Client: What is the target, and where does the binder sit?

Consultant: It is a PPOX class F420-dependent oxidoreductase of the TIGR03668 family, from an unclassified Chloroflexota bacterium. Our nanobody covers a patch of helices, strands and loops that mixes charged and nonpolar side chains. All structures and binding outcomes here are computed, not measured.

Client: Here is the target sequence: MSPSDDLLQQARVAHLATADPTGRPHVVPVCFAYVDRTIYTPLDLKPKRTSDPRRLRRVRNVLANGRAALVVDHYDEDWSRLSYVFVEGAAALVADAEEERRAVEALKAKYEQYRTVPIVGILRVRAERIVSWP

And the starting nanobody, numbered sequentially rather than by an antibody scheme: EVQLVESGGGLVQAGGSLRLSCAASGFTFSATTLYWYRQAPGKEREWVAAISAIGNKGYADSVKGRFTISRDNSKNTVYLQMNSLKPEDTAVYYCNVLARGRGGVQRDYWGQGTQVTVSS

Computed backbone of the complex, before any changes:
């Protein structure tokens, strides 16, 4: 397993970047799973935001242009131990039952909370470019 | 062509029940998440419930415990069972899907809506 695959498998938070049609950026932390060069992130319902999962800015941005990027990183005060992995590619809402099942299984395996909280709606990013550093 | 047709709305007294149906066509129903939304006069459309292709269900806090979403893939139909109805539930109810229509582009599709009126 490559070093970038290791960080993508182990990291608990990624920062997902999307943009609207005018180029306005949006970056938020997300839970995610990495399977077969694809990132899956569930659409969370949050008390202090719209309850509508489809009104999330990241969803609206992806529906408008089909693109997303994300980064996972490790920060350490010993800078010889810094690292990150950047992923970029085509993004969409999952619209296939077999893909949904695999993504839900991966998310439940990674996050105990999703074993009791239902996942309704999943954004995916198919990795077209993966860059690791160092 | 993607089509969604809601039915089952009507006038009901508070505390009563209604069951809404949404007949769907023009996309692969069994692979798609289906949604119910509602819109009261003068208010923004708000999400009510969703059911994923594999049967996972989500509800808005305002209806949780009172409404149940379900689907029948053999009939290409999604349902909303509404119990313990309140005047605040009065709205036009819409079925919604994100689907690939003609041309293969993933788009939002909406039904025409069905009116639910809950009297005190």
């Amino acid at each position: 397993m490559s070093p970038s695959d290791d960080l993508l498998q182990q990291a608990r938070v990624a920062h997902l970047a999307t943009a609207d049609p005018t180029g306005r950026p949006h970056v938020v932390p997300v839970c995610f799973a990495y399977v077969d060069r694809t990132i899956y992130t569930p659409l969370d319902l949050k008390p202090k935001r719209t309850s509508d999962p489809r009104r999330l800015r990241r969803v609206r941005n992806v529906l408008a242009n089909g693109r997303a990027a994300l980064v996972v990183d490790h920060y350490d005060e010993d800078w010889s131990r810094l690292s990150y992995v950047f992923v970029e590619g085509a993004a969409a809402l999952v619209a296939d039952a077999e893909e949904e099942r695999r993504a839900v299984e991966a998310l439940k395996a990674k996050y105990e909370q999703y074993r009791t909280v239902p996942i309704v709606g999943i954004l995916r990013v198919r990795a077209e470019r993966i860059v690791s550093w160092p | 062509e993607v089509q969604l047709v809601e039915s089952g709305g009507g006038l009901v007294q508070a505390g009563g029940s209604l069951r809404l149906s949404c007949a769907a066509s023009g996309f692969t129903f069994s692979a798609t998440t289906l949604y119910w939304y509602r819109q009261a006069p003068g208010k923004e459309r708000e999400w009510v419930a969703a059911i994923s292709a594999i049967g996972n269900k989500g509800y808005a806090d305002s209806v949780k415990g009172r409404f149940t979403i379900s689907r029948d893939n053999s009939k290409n139909t999604v349902y909303l069972q509404m119990n313990s109805l309140k005047p605040e539930d009065t709205a036009v109810y819409y079925c919604n899907v994100l689907a690939r229509g003609r041309g293969g582009v993933q788009r939002d599709y909406w039904g025409q809506g069905t009116q639910v009126t809950v009297s005190s």

What touches what at the outset?

Consultant: The binder's CDR2 lies against the target's helix from Ala97 to Val104. In CDR3, Leu98 rests on target Leu63 and Leu93, while Asp108 forms a salt bridge with target Arg54. Framework residues Tyr37 and Trp47 meet the region around target Asp52.

Client: The first round is Ser52→Lys + Lys57→Phe, both in CDR2. What happens?

Consultant: Predicted binding is much weaker. Ser52 hydrogen-bonds to target Glu100, and Lys57 only grazes target Pro118 and Val120; the mutant has no reliable placement. Lysine complements glutamate in charge but may be too long for a serine's space, though either mutation could be responsible.

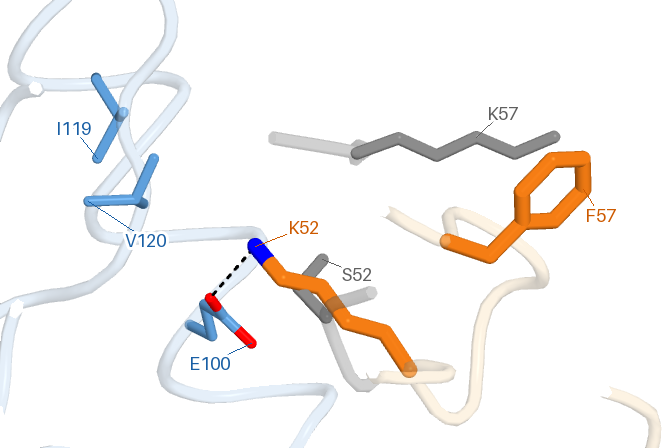
Ser52→Lys + Lys57→Phe near target Glu100, Ile119 and Val120, with old side chains gray, new ones orange and target residues blue. In every panel, a dashed line is a polar contact in that particular model; the text follows the consensus of the predictions, so the two can differ.

Client: What about Leu98→Phe + Gln106→Gly in CDR3?

Consultant: The pair is predicted to be severely damaging. Leu98 sits on target Leu63 and Leu93, and Gln106 brushes target Ala92, Leu93 and Ala95. Phenylalanine adds bulk and glycine can loosen a loop, but with no dependable pose, their effects cannot be separated.

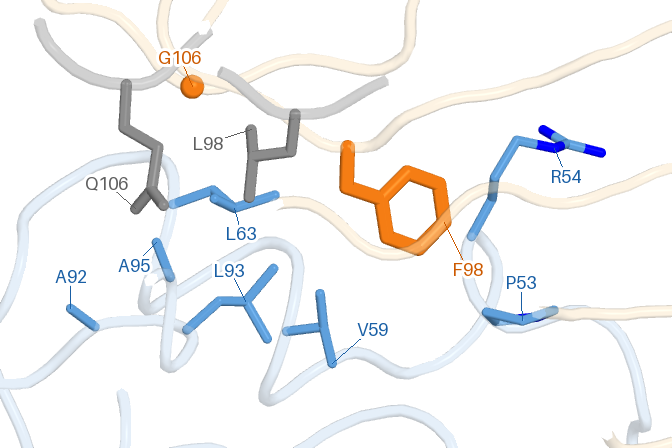
Leu98→Phe + Gln106→Gly, with target Arg54, Leu63, Leu93 and neighbors.

Client: And Ala31→Tyr in CDR1 + Asp108→Trp?

Consultant: That is predicted to be tolerated, with no real change, so the starting design stays. Tyr31, like alanine, only skims target Ala95 and Asp96. Trp108 gives up the salt bridge to target Arg54 but lies against that arginine and Leu63. Elsewhere the binder gains packing and loses hydrogen bonds to target Arg54 and Arg55, so the changes may cancel.

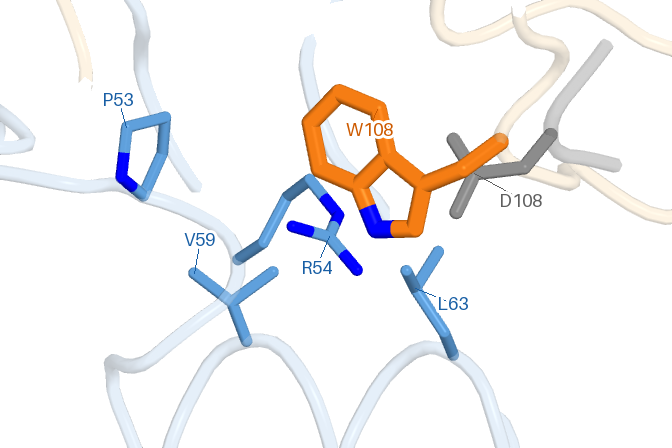
Asp108→Trp beside target Pro53, Arg54, Val59 and Leu63.

Client: How does Lys57→Leu + Gln106→Phe fare?

Consultant: It is computed to be highly unfavorable. Both original side chains are polar and at the fringe, Lys57 by target Val120 and Gln106 by target Leu93. Greasier replacements might suit such neighbors, yet no convincing complex emerges, and the light original contacts don't explain why.

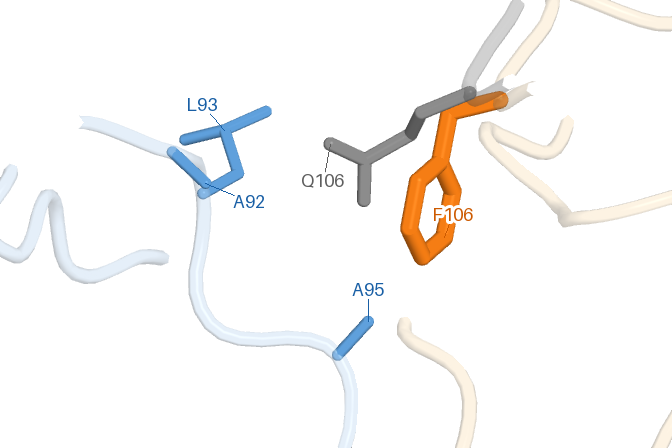
Gln106→Phe near target Ala92, Leu93 and Ala95.

Client: Next is Lys57→Trp + Asn96→Glu.

Consultant: Predicted binding is far weaker, and the binder's position becomes uncertain. Asn96, in CDR3, hydrogen-bonds to target Arg54. Glutamate could pair with arginine in principle, but its extra length may not fit, or the large ring at binder position 57 may be the problem.

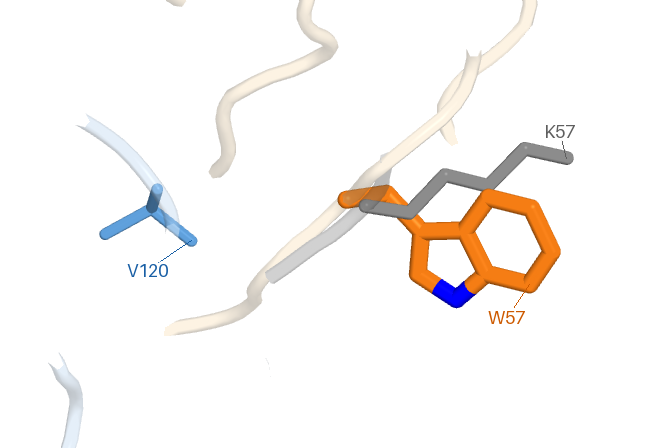
Lys57→Trp beside target Val120.

Client: What does Ala50→Ser + Gln106→Leu do?

Consultant: It is predicted to be very damaging. Ala50, in CDR2, just reaches target Val120, and Gln106 skims the target around Leu93; afterward there is no trustworthy pose. Such faint contacts offer no explanation, although every pair replacing Gln106 so far has lost heavily.

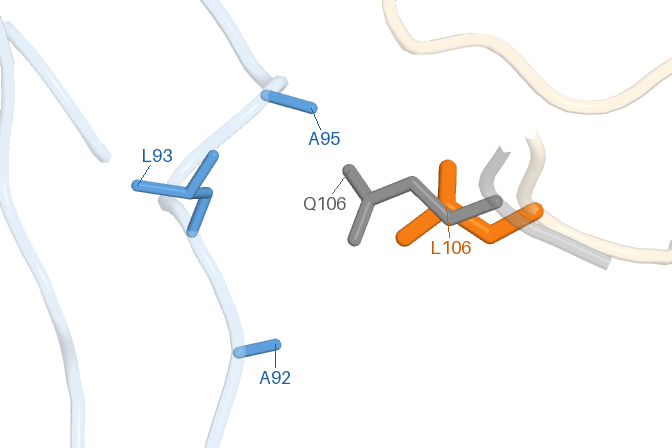
Gln106→Leu near target Ala92, Leu93 and Ala95.

Client: And Ile54→Val + Asp108→Leu?

Consultant: This is computed to be strongly unfavorable. Ile54, in CDR2, nestles against target Ala97, Glu100, Arg101 and Val104, and the shorter valine may cover them less well. Leu108 cannot keep the salt bridge to target Arg54, although the Trp108 design managed without it. No clear pose remains to settle the matter.

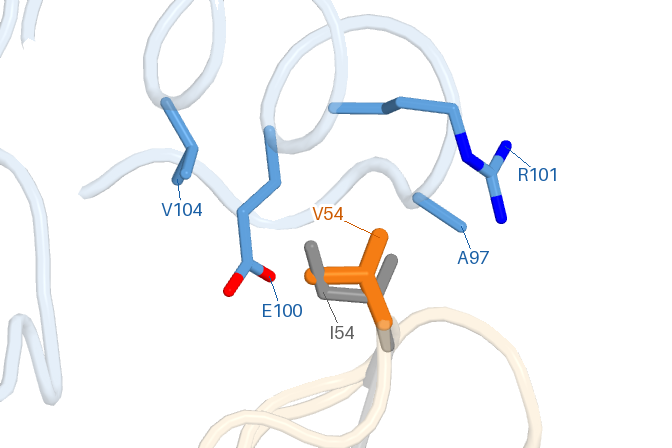
Ile54→Val against target Ala97, Glu100, Arg101 and Val104.

Client: What about Leu98→Phe + Asp108→Glu?

Consultant: Predicted binding is stronger, making this the best design so far. Phe98 keeps target Leu63 and Leu93 and also reaches Arg55 and Val59. Glu108 leaves target Arg54 and only grazes Arg60 and Leu63. The binder shifts, pressing Ala50 onto target Val120 and Gln106 onto target Leu63, while Tyr37 loses target Asp52.

Broader nonpolar contact may explain the gain, but neither mutation is isolated. Since Phe98 is acceptable here, its earlier loss probably involved Gly106. Both mutations carry forward.

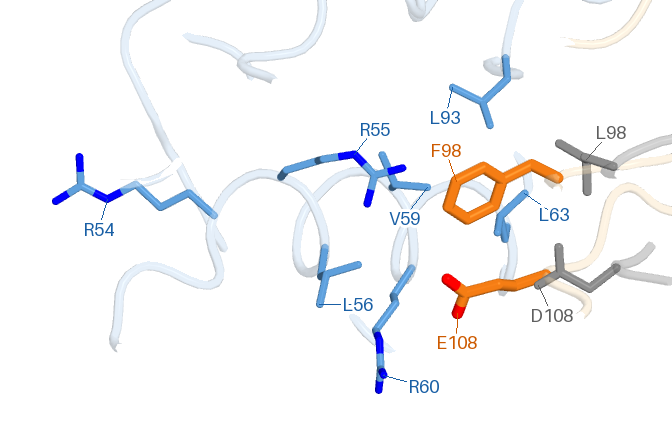
Leu98→Phe + Asp108→Glu among target Arg54, Arg55, Val59, Arg60, Leu63 and Leu93.

Client: On that design, how is Ile51→Leu + Ser52→Ala?

Consultant: It is predicted to be badly damaging, with no credible docking. Ile51 hardly meets target Val120, whereas Ser52 touches it and hydrogen-bonds to target Glu100. Alanine lacks the hydroxyl for that bond, a plausible cause, though Leu51 could also disturb CDR2.

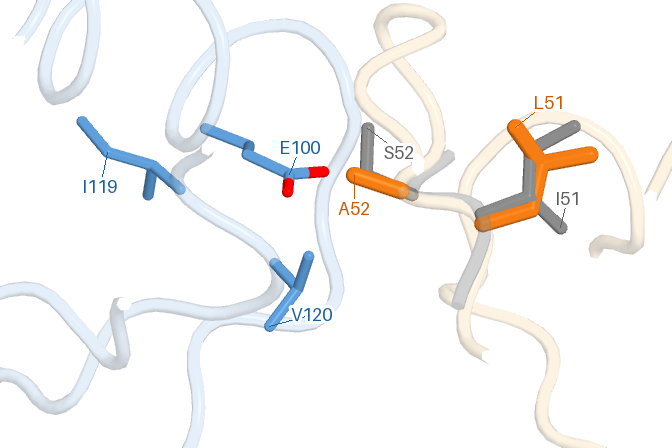
Ile51→Leu + Ser52→Ala near target Glu100, Ile119 and Val120.

Client: And Ala50→Phe + Lys57→Glu?

Consultant: Predicted binding is much weaker, and the model cannot place the binder reliably. Ala50 now sits against target Val120, so a ring there may crowd the interface. Glu57 also reverses a charge at the edge, by target Pro118, and could contribute.

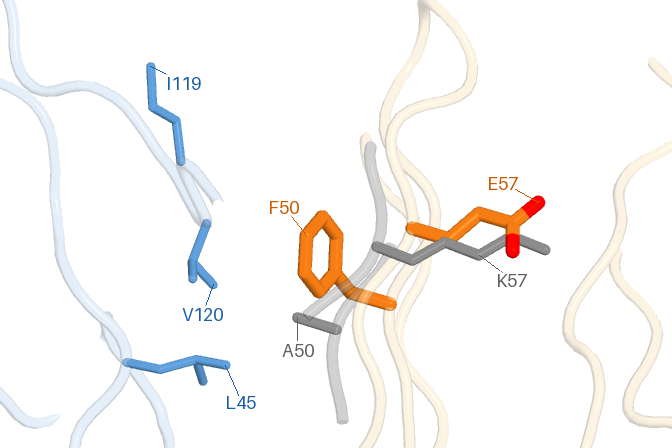
Ala50→Phe + Lys57→Glu near target Leu45, Ile119 and Val120.

Client: What comes of Lys57→Arg + Glu108→Leu?

Consultant: The pair is computed to be unfavorable. Arg57 keeps lysine's charge and its glancing contact with target Pro118 and Val120. Leu108 still brushes target Leu63 but no longer Arg60. Removing an acid near that arginine may cost some attraction, though the contacts change too little to be sure.

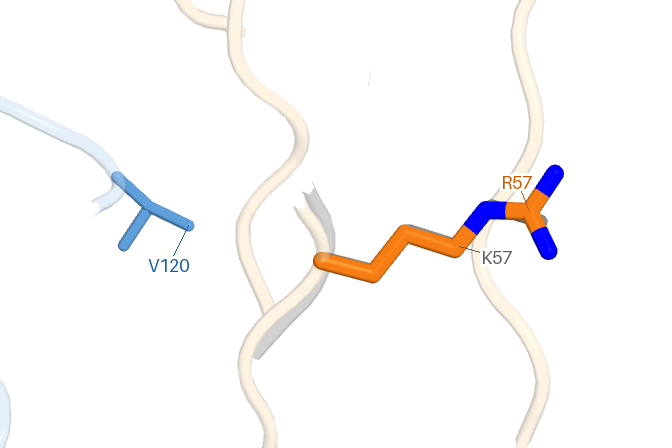
Lys57→Arg beside target Val120.

Client: How about Ala31→Pro + Ala53→Pro?

Consultant: These are predicted to be highly damaging, leaving no settled pose. Ala31 skims target Ala95 and Asp96. Ala53, in CDR2, rests on target Ala97 and hydrogen-bonds through its backbone to Glu100. Proline has no backbone NH to donate and restricts loop shape, so it may break that bond or distort either loop.

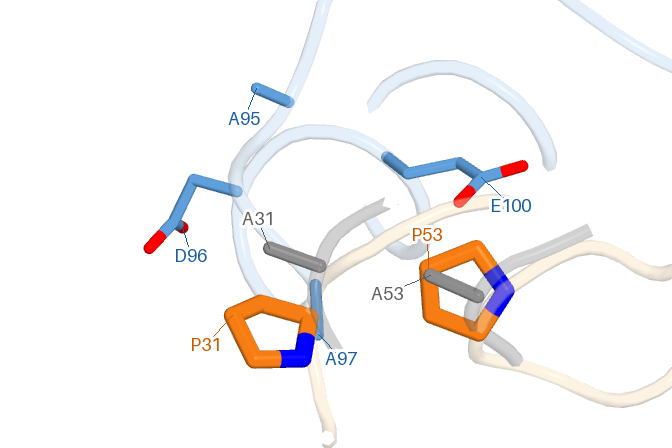
Ala31→Pro + Ala53→Pro near target Ala95, Asp96, Ala97 and Glu100.

Client: And Tyr35→Asp in CDR1 + Phe98→Val?

Consultant: That is predicted to be greatly advantageous, and becomes the best design so far. Tyr35 has only faint contacts in the shifted pose, whereas Asp35 lies against target Arg54 and forms a salt bridge with it. Val98 gives up target Arg55 and Val59 but holds Leu63 and Leu93.

The binder shifts again. Tyr37 regains target Asp52, and the backbones of Ala31 and target Asp96 hydrogen-bond, though Asn56 loses its bond to target Ile119. The new charge pair and a smaller residue at 98 may together allow better seating. Both carry forward.

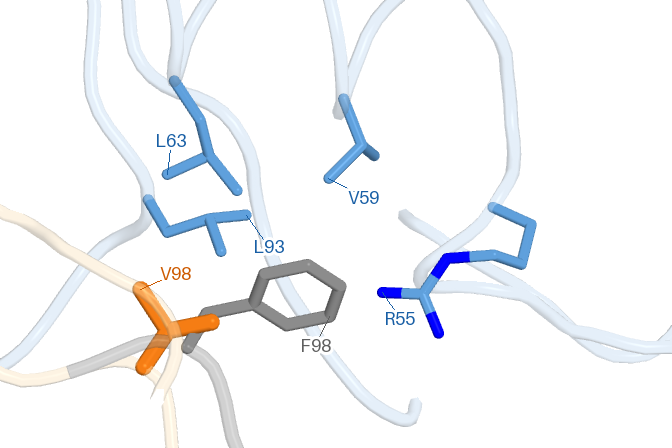
Phe98→Val beside target Arg55, Val59, Leu63 and Leu93.

Client: From there, what does Ser52→Asp + Ile54→Val give?

Consultant: Predicted binding is far weaker, without a believable complex. Ser52 and the Ile54 backbone both hydrogen-bond to target Glu100. Aspartate would put a negative charge beside that acid, and valine trims the side chain lying on the target helix. Either could be responsible.

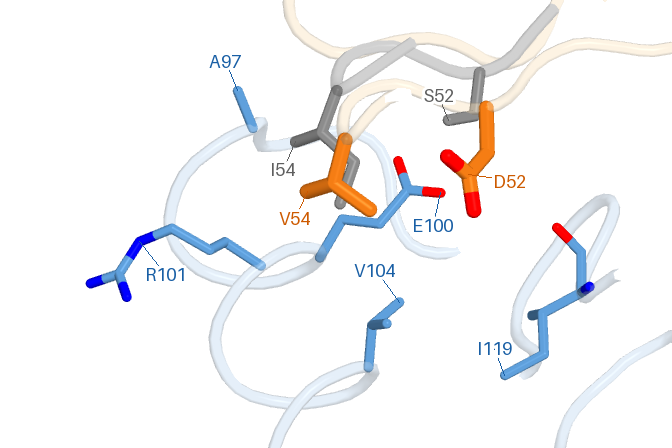
Ser52→Asp + Ile54→Val near target Ala97, Glu100, Arg101 and Val104.

Client: And Gln106→Phe + Glu108→Gly?

Consultant: This is computed to be very unfavorable. In the best design so far, Gln106 hydrogen-bonds to the backbone of target Leu93, and Glu108 forms salt bridges with target Arg55 and Arg60. Phe106 touches target Leu63 and Ala95 instead, and Gly108 makes no lasting contact. Binder Ala31 also loses its bond to target Asp96. The new packing apparently cannot replace those polar links.

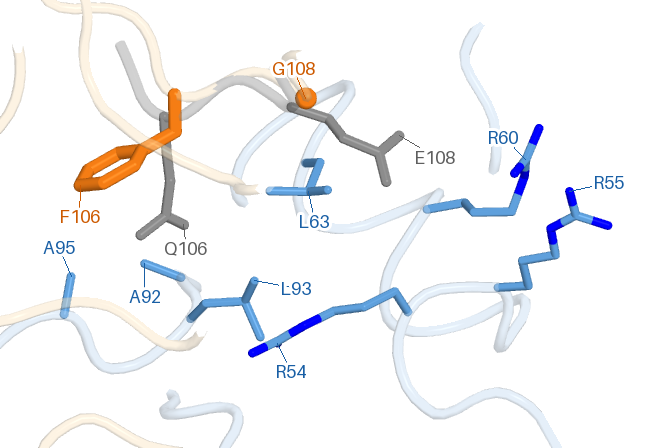
Gln106→Phe + Glu108→Gly near target Arg55, Arg60, Leu63, Leu93 and Ala95.

Client: Which design is best overall?

Consultant: The one carrying Tyr35→Asp + Leu98→Val + Asp108→Glu relative to the start. Its predicted binding is much stronger, and its interface is modelled with confidence.

Its sequence is: EVQLVESGGGLVQAGGSLRLSCAASGFTFSATTLDWYRQAPGKEREWVAAISAIGNKGYADSVKGRFTISRDNSKNTVYLQMNSLKPEDTAVYYCNVVARGRGGVQREYWGQGTQVTVSS

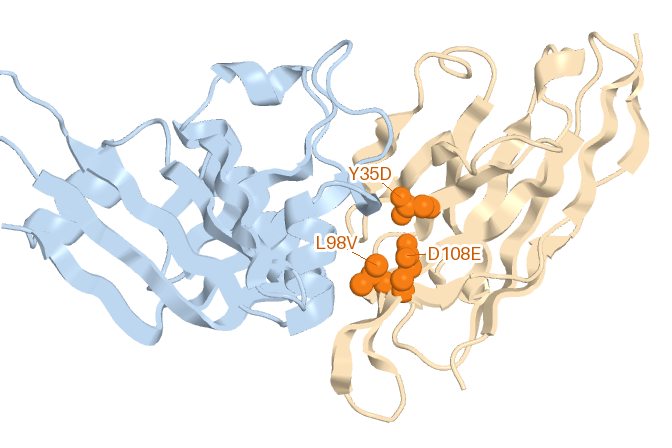
The final complex, with the target pale blue, the binder pale orange and side chains that differ from the start as orange spheres.

Client: So what does this target want from a binder?

Consultant: The predictions favor acids facing its arginines: binder Asp35 for target Arg54, and Glu108 for Arg55 and Arg60. They favor a nonpolar residue at binder position 98, valine in the best design, on target Leu63 and Leu93, with Gln106 bonding to the Leu93 backbone. In CDR2, they favor Ser52 and the backbones of Ala53 and Ile54 holding target Glu100, with the isoleucine covering the helix. Framework Tyr37 and Trp47 supply aromatic contact around target Asp52.

Mutations come in pairs, so individual blame is uncertain. Still, the predictions argue against replacing binder Ser52 or Gln106, shortening Ile54, adding bulk at 50, putting proline at 31 and 53, or removing the acid at 108 once it pairs with Arg55 and Arg60. Even peripheral Lys57 seems best kept, since every pair that changes it has weaker predicted binding.